# Nanobody mutations against an Opitutaceae TIGR03067 domain-containing protein

Target, a TIGR03067 domain-containing protein from Opitutaceae: MAAESVNDFEGDWSVVGGRLGGASIPLPETTLSICADAYVVTSETGRDTGKLVWGDADGPLTVDLIGTTGAHAGNTIKAIARVRGDVMQLCYTVDGSARPDGFDVASGTPVVTVRYRRVRANA

Starting nanobody (VHH), numbered sequentially along the chain: QVQLQESGGGLVQAGGSLRLSCKASGIILRRAVNTWYRQAPGKERELVALIDIRGGTDTVDSVKGRFTISRDNVQNTVYLEMNNLKPEDTAVYYCNALFTRHGTSYWGQGTQVTVSS

Folding the sequences together gives this model.
Amino acid sequence: MAAESVNDFEGDWSVVGGRLGGASIPLPETTLSICADAYVVTSETGRDTGKLVWGDADGPLTVDLIGTTGAHAGNTIKAIARVRGDVMQLCYTVDGSARPDGFDVASGTPVVTVRYRRVRANA
Amino acid sequence: QVQLQESGGGLVQAGGSLRLSCKASGIILRRAVNTWYRQAPGKERELVALIDIRGGTDTVDSVKGRFTISRDNVQNTVYLEMNNLKPEDTAVYYCNALFTRHGTSYWGQGTQVTVSS
């Protein structure tokens, strides 16, 4: 079993950290909810919704986040994603237009990595 | 209407100094990760310095100690102070504001910095 299943991404995820070009950056408190082919991002400042389009499982799992409501409406982020235990990583270029080659991001590159921790249903 | 406007580039002798500015309208810079990138001819765009939403800064090793990023939240402007400039710093410099909640970023048009030997 080498590849992630899209079912592993189901549920609620809380932001725990981020990096830009290899540097750690603080992120605002944010929850990402994934259900089937839809996502919801919720923070103190707003709520954004959209669709997920998953790619092939050969190599890093790809996903497009296609915004439908909120500040990201009408835009698409082309990303790669993985789940390891209760941590999800989402990785994309700063403008969202290209997928990174992998999760080991070289210093100085315009690549964002966001880490999430799964929110327990009965917590 | 979102706009980022860089200024302050130009031609300077090696060892000289420049201060770049990136003034924003339509967005609030302190709510974004603000970065300066540069791109030399034939090279990929590279991150130079960032200032995060809490005011923390980071710079890449090649410019550490020579370049300083700062932000004026009243003027809604990000600066890059460049000292002891070298010919290898020659590039177009771009500012970017990244809103990490939704992954949206905005770019300026760029300002040319040319360092002559």
């Amino acid at each position: 079993m080498a590849a992630e299943s899209v079912n592993d991404f189901e549920g609620d995820w809380s932001v725990v950290g981020g990096r830009l070009g290899g540097a750690s950056i603080p992120l605002p408190e944010t929850t990402l909810s994934i259900c089937a082919d839809a996502y919801v991002v919720t923070s103190e400042t707003g709520r954004d919704t959209g669709k997920l389009v998953w790619g092939d499982a050969d190599g890093p799992l790809t996903v497009d986040l296609i915004g439908t409501t909120g500040a990201h409406a009408g835009n698409t982020i082309k990303a790669i994603a993985r789940v390891r235990g209760d941590v999800m990583q989402l990785c994309y270029t700063v403008d969202g237009s290209a997928r990174p080659d992998g999760f080991d991001v070289a210093s100085g590159t315009p690549v964002v990595t966001v880490r999430y921790r799964r929110v327990r249903a009965n917590a | 209407q979102v706009q980022l406007q860089e200024s302050g580039g130009g031609l300077v002798q090696a060892g000289g100094s420049l201060r770049l500015s990136c003034k924003a309208s339509g967005i609030i810079l302190r709510r974004a990760v603000n970065t300066w990138y540069r791109q030399a001819p034939g090279k990929e765009r590279e991150l130079v310095a960032l200032i995060d939403i809490r005011g923390g800064t980071d710079t890449v090793d090649s410019v550490k100690g020579r370049f300083t990023i700062s932000r004026d939240n009243v003027q809604n402007t990000v600066y890059l102070e460049m000292n002891n400039l070298k010919p290898e710093d020659t590039a177009v410099y771009y500012c970017n504001a990244l809103f990490t909640r939704h992954g949206t970023s905005y770019w300026g048009q760029g300002t040319q910095v040319t360092v002559s030997s």

All structures and outcomes here are computational predictions, not laboratory measurements.

## Trial 1: Arg54→Leu

With Arg54→Leu in CDR2, the binder ranks better than the starting design. Both side chains rest against target Pro26, while binder Ser105 loses its packing with target Val94. A proline ring offers no partner for a positive charge, so removing the long, charged arginine may be what helps. This variant becomes the working design.

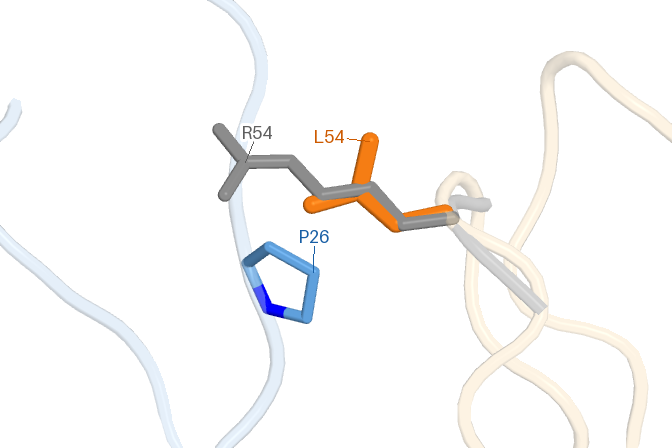
Arg54→Leu beside target Pro26, with the old side chain gray, the new one orange and target residues blue. These views use one predicted model apiece and draw its polar contacts as dashes; the text follows the consensus of the predictions, so the two can differ.

## Trial 2: Thr100→Val + Arg101→Glu

Thr100→Val + Arg101→Glu, both in CDR3, improves the modelled interface. Valine keeps threonine's contact with target Leu27 and replaces a hydroxyl with a methyl, plausibly a better match for leucine. Glu101 gives up arginine's salt bridge to target Asp48 and its contacts with Val41 and Gly46. It retains target Ser43 and a hydrogen bond to Thr45, and adds Pro28 and Thr30. Neither mutation can be credited separately, and both are carried forward.

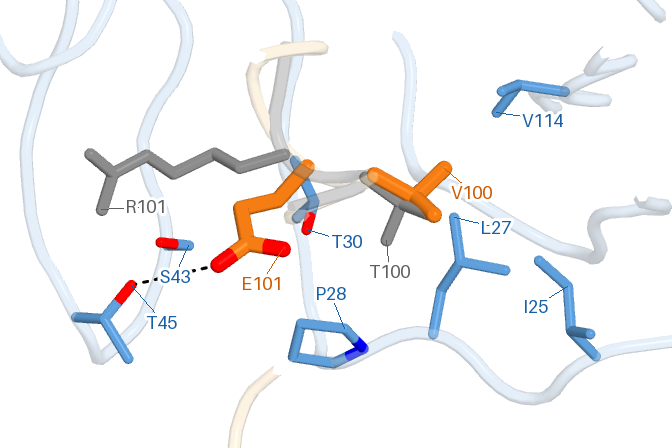
Thr100→Val + Arg101→Glu with target Leu27, Pro28, Thr30, Ser43 and Thr45.

## Trial 3: Thr35→Ile

Thr35→Ile in CDR1 ranks far worse than the working design. Isoleucine presses against target Leu20, which threonine only grazes, but binder Val33 loses target Ile25. The larger side chain may leave the neighboring surfaces unable to settle together. Thr35 stays.

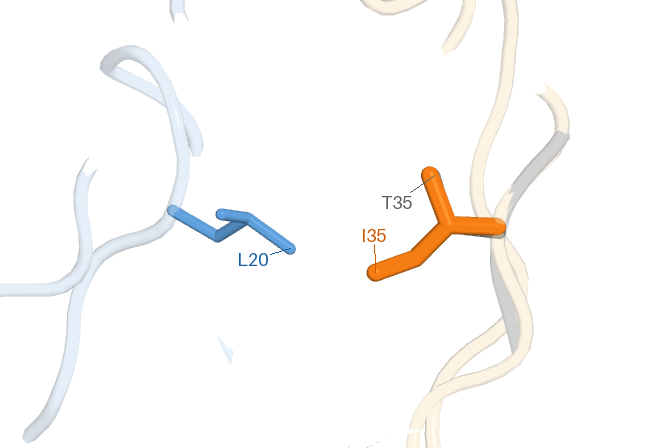
Thr35→Ile next to target Leu20.

## Trial 4: Val33→Thr + Gly103→Met

Combining Val33→Thr in CDR1 with Gly103→Met in CDR3 outperforms the working design in silico. Thr33 meets target Ile25 as valine does. Gly103 only skims target His72, Ile77, Tyr92 and Val94, whereas methionine reaches Leu65. Binder His102 gains hydrogen bonds to target Thr45 and Asp48, although binder Thr104 loses its bond to target His72. Filling a hydrophobic recess could explain the gain, but the mutations are not tested apart. Both enter the working design.

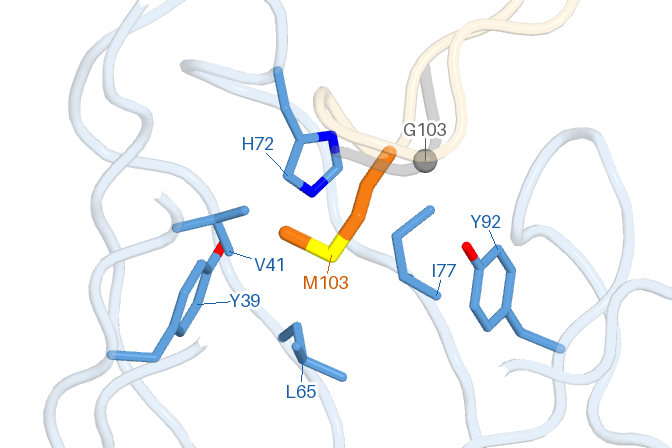
Gly103→Met among target Tyr39, Val41, Leu65, His72, Ile77 and Tyr92.

## Trial 5: Arg31→Leu

Arg31→Leu in CDR1 leaves the ranking essentially unchanged. Arginine only brushes target Thr45, and leucine finds no lasting partner, suggesting a peripheral position. Binder Val100 gains a contact with target Val112 without evident benefit. The mutation is not kept.

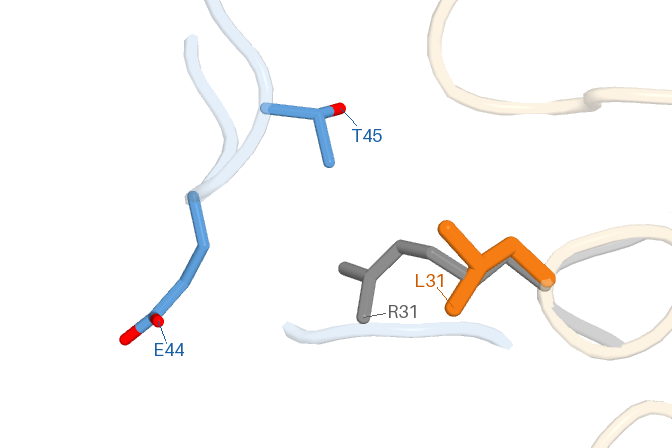
Arg31→Leu near target Glu44 and Thr45.

## Trial 6: Asp58→Thr

With Asp58→Thr in CDR2, the modelled interface holds level. Either side chain lies against target Ala23, whose methyl group has no use for a charge. Asp58 is retained.

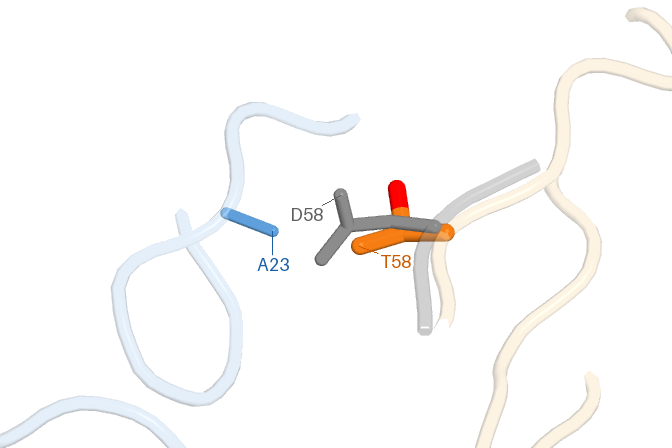
Asp58→Thr beside target Ala23.

## Trial 7: Asp58→Asn + Ser105→Ala

Asp58→Asn + Ser105→Ala performs on a par with the working design. Asparagine preserves aspartate's shape and its contact with target Ala23. In CDR3, Ala105 sits more firmly against target Val94 than serine does, but this small nonpolar contact brings no net gain. Neither mutation is adopted.

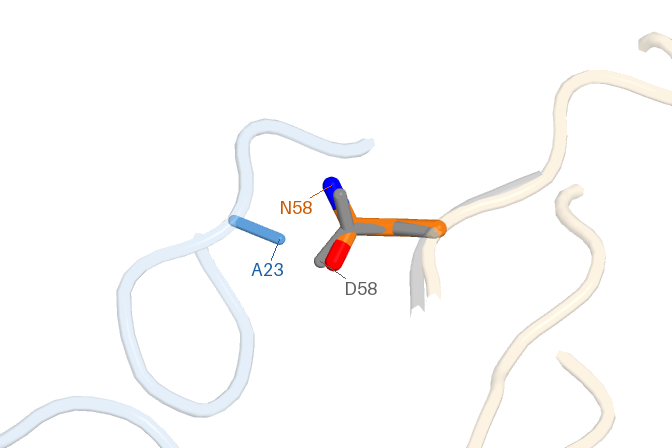
Asp58→Asn beside target Ala23.

## Trial 8: Arg31→Gln

Arg31→Gln ranks neither better nor worse. The neutral, polar glutamine loses arginine's glancing contact with target Thr45 and forms no persistent replacement, so that contact appears dispensable. The working design stands.

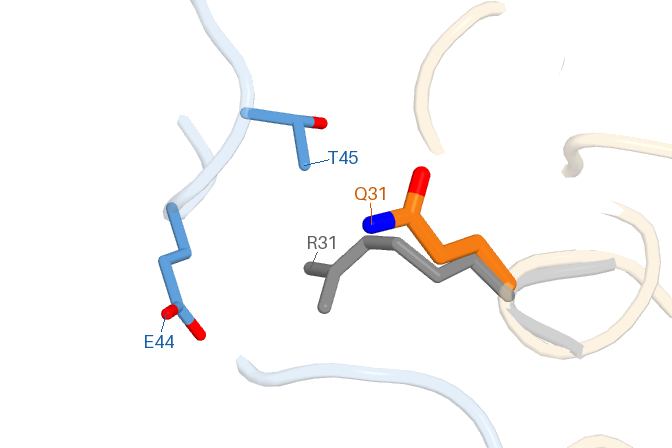
Arg31→Gln near target Glu44 and Thr45.

## Trial 9: Arg31→Leu + Asp58→Thr

Pairing Arg31→Leu with Asp58→Thr makes no appreciable difference in silico. Leu31 again stays clear of the target, and Thr58 takes over aspartate's contact with target Ala23. These individually neutral mutations remain neutral together and are set aside.

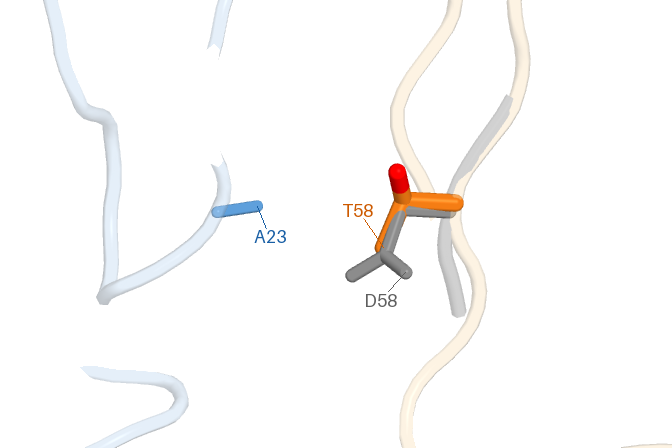
Asp58→Thr with target Ala23.

## Trial 10: Leu54→Glu + Asp58→Thr

Leu54→Glu + Asp58→Thr ranks alongside the working design. The CDR2 contacts with target Pro26 and Ala23 both survive. Because Asp58→Thr is neutral alone, position 54 appears to accept glutamate as readily as leucine. The earlier gain there may therefore owe more to removing arginine than to adding hydrophobicity. Neither mutation is kept.

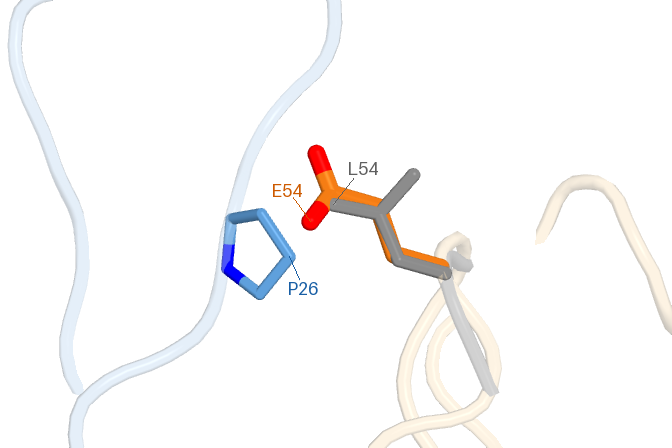
Leu54→Glu beside target Pro26.

## Trial 11: Met103→Val + Ser105→Pro

Under Met103→Val + Ser105→Pro in CDR3, the modelled interface deteriorates. The shorter valine no longer reaches target Leu65, instead meeting His72, Ile77 and Tyr92, with a backbone hydrogen bond to His72. Pro105 firms up serine's faint contact with target Val94. Meanwhile, binder Glu101 loses target Ser43, and binder His102 loses its packing against target Thr45 and Ala71. Reduced reach at 103 or proline's constraint on the backbone could be displacing the loop. Both mutations are dropped.

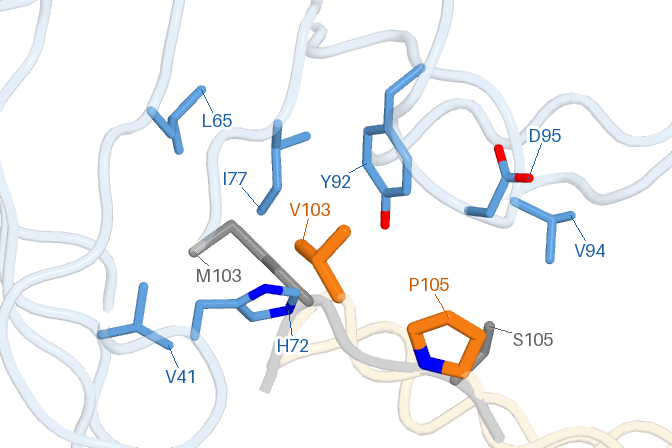
Met103→Val + Ser105→Pro with target Leu65, His72, Ile77, Tyr92 and Val94.

## Trial 12: Arg31→Leu + Thr104→Leu

Arg31→Leu + Thr104→Leu matches the working design in silico. Leu31 remains unengaged. In CDR3, Thr104 only grazes target Ala71 and His72, while leucine settles against Ala71. Covering so small a side chain probably adds little, and the pair is not carried forward.

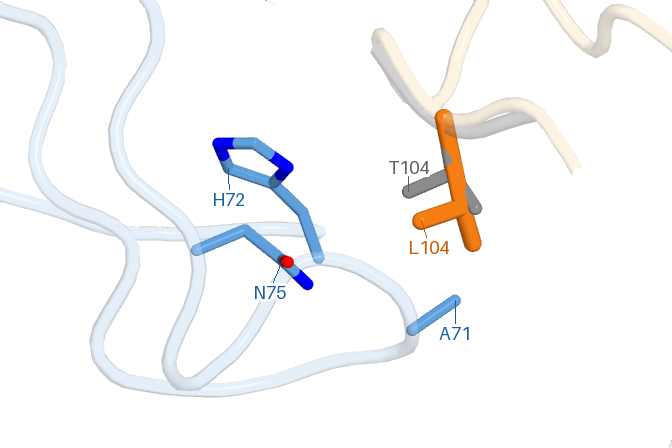
Thr104→Leu near target Ala71, His72 and Asn75.

## Trial 13: Met103→Phe

Met103→Phe yields a comparable ranking. Phenylalanine keeps methionine's contact with target Leu65, extends to Tyr39, Val41, His72, Leu90 and Tyr92, and forms a backbone hydrogen bond to His72. The largely hydrophobic recess thus accommodates an aromatic ring, though the contacts do not explain why broader packing brings no advantage. Met103 remains.

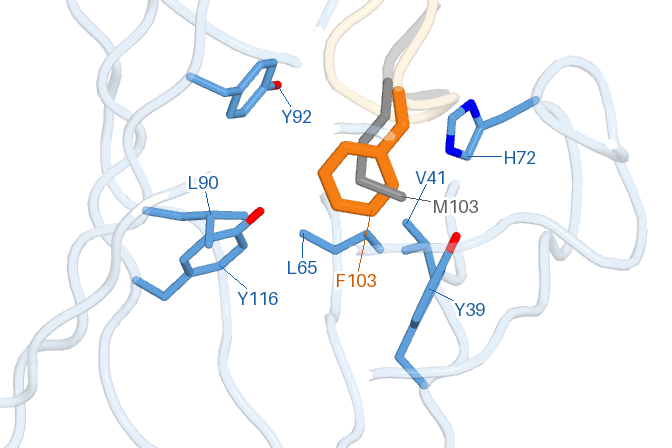
Met103→Phe among target Tyr39, Val41, Leu65, His72, Leu90 and Tyr92.

## Trial 14: Asp52→Trp + Asp58→Pro

The CDR2 pair Asp52→Trp + Asp58→Pro underperforms by a wide margin in silico. Tryptophan still meets target Pro26, but Pro58 loses aspartate's contact with Ala23. Binder Thr33, Ile53 and Leu54 separate from target Ile25, Leu27 and Pro26, respectively. The bulky indole may push this stretch away, or proline may distort the binder's backbone, and the trial cannot distinguish the two. Both aspartates stay.

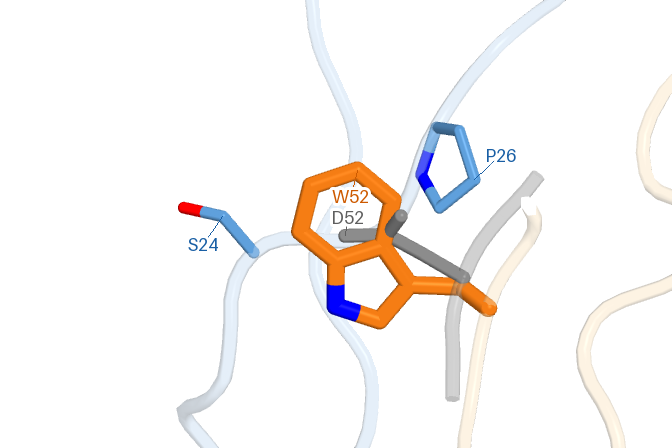
Asp52→Trp near target Ser24 and Pro26.

## Trial 15: Val100→Lys + Ser105→Tyr

With Val100→Lys + Ser105→Tyr in CDR3, the modelled interface deteriorates sharply. Lysine keeps target Leu27 and extends to Val112 and Val114, placing a charge in nonpolar surroundings. Tyrosine goes beyond serine's light touch on target Val94, engaging Val94 and Asp95 and hydrogen bonding to the Gly96 backbone. Elsewhere, binder Thr33, Leu47 and Asp58 lose target Ile25, Leu20 and Ala23, respectively. Either larger side chain might tilt the binder away from that patch. The pair is discarded.

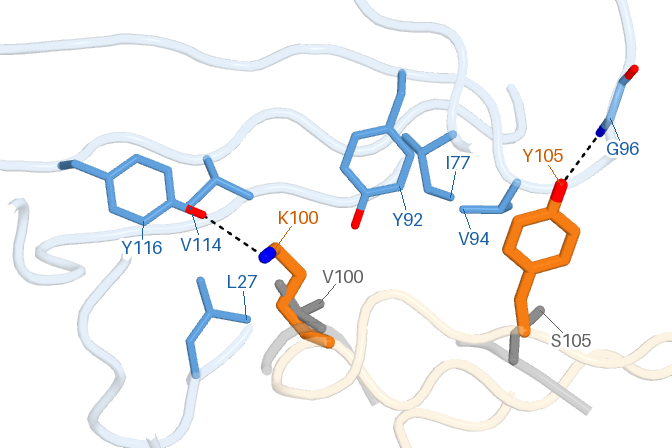
Val100→Lys + Ser105→Tyr with target Leu27, Val94, Gly96 and Val114.

## Trial 16: His102→Gln + Thr104→Ile

His102→Gln + Thr104→Ile in CDR3 leaves the modelled interface about as favorable as before. Glutamine keeps histidine's contact with target Ala71 but loses the hydrogen bonds to Thr45 and Asp48. Ile104 lies closer against Ala71 than threonine does. Either those bonds contribute little or the added packing offsets their loss. The working design is unchanged.

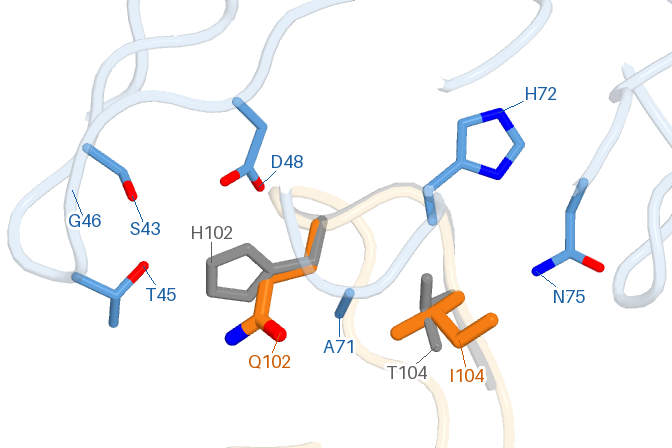
His102→Gln + Thr104→Ile near target Thr45, Asp48, Ala71 and His72.

## Trial 17: Arg31→Lys

Arg31→Lys has no clear effect on the ranking. Lysine conserves the positive charge but not the faint contact with target Thr45, again suggesting that this position contributes little. Arg31 is retained.

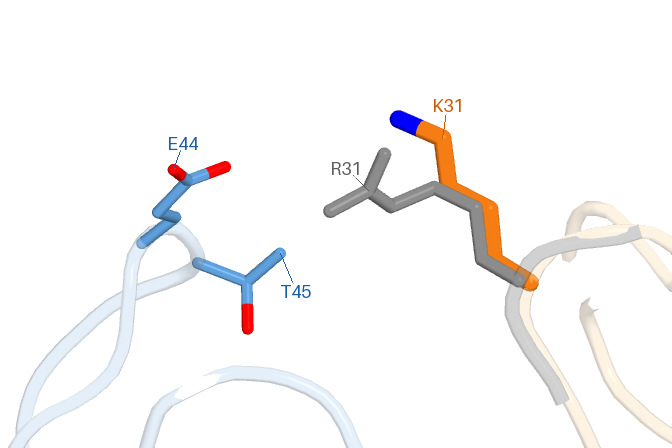
Arg31→Lys near target Glu44 and Thr45.

## Final design

The best design overall is that of trial 4, carrying Val33→Thr + Arg54→Leu + Thr100→Val + Arg101→Glu + Gly103→Met. It ranks far better than the starting nanobody, and its interface is predicted with confidence.

Final sequence: QVQLQESGGGLVQAGGSLRLSCKASGIILRRATNTWYRQAPGKERELVALIDILGGTDTVDSVKGRFTISRDNVQNTVYLEMNNLKPEDTAVYYCNALFVEHMTSYWGQGTQVTVSS

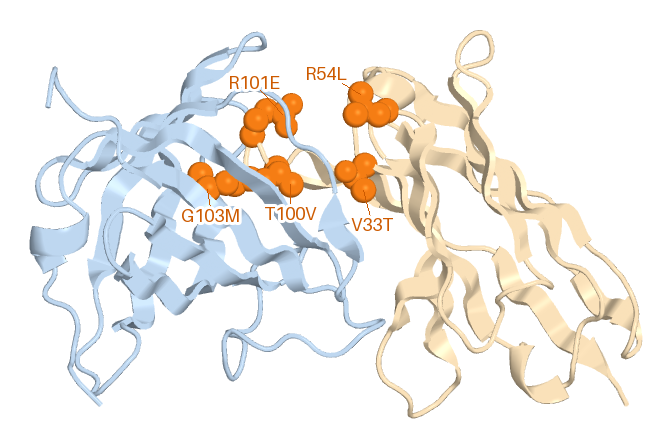
The final complex, with the target pale blue, the binder pale orange and side chains that differ from the start as orange spheres.

## What the predictions favor against this target

The predictions favor close coverage of the target's nonpolar stretch from Leu20 to Pro28. Binder Leu47 and Leu50 cover Leu20, Thr33 and Leu50 meet Ile25, and Asp52, Ile53 and Leu54 surround Pro26. In the framework, binder Tyr37 contacts target Pro110, and binder Leu47 forms a backbone hydrogen bond with target Gly108. Neither of these binder residues is varied.

In CDR3, the favored combination is a compact nonpolar residue at 100 against target Leu27, glutamate at 101 by target Pro28 and Ser43, and methionine or phenylalanine at 103 reaching target Leu65. Binder His102 hydrogen bonds to target Thr45 and Asp48, although glutamine is tolerated alongside Ile104. Binder positions 31, 58 and 104 accept several side chains without gain, and at 54 leucine or glutamate appears preferable to arginine.

The predictions disfavor isoleucine at binder position 35 and the pairs Trp52 + Pro58, Lys100 + Tyr105 and Val103 + Pro105. Each of the steepest declines adds bulk and breaks the contact between binder position 33 and target Ile25, which suggests preserving the fit along this stretch before adding contacts elsewhere.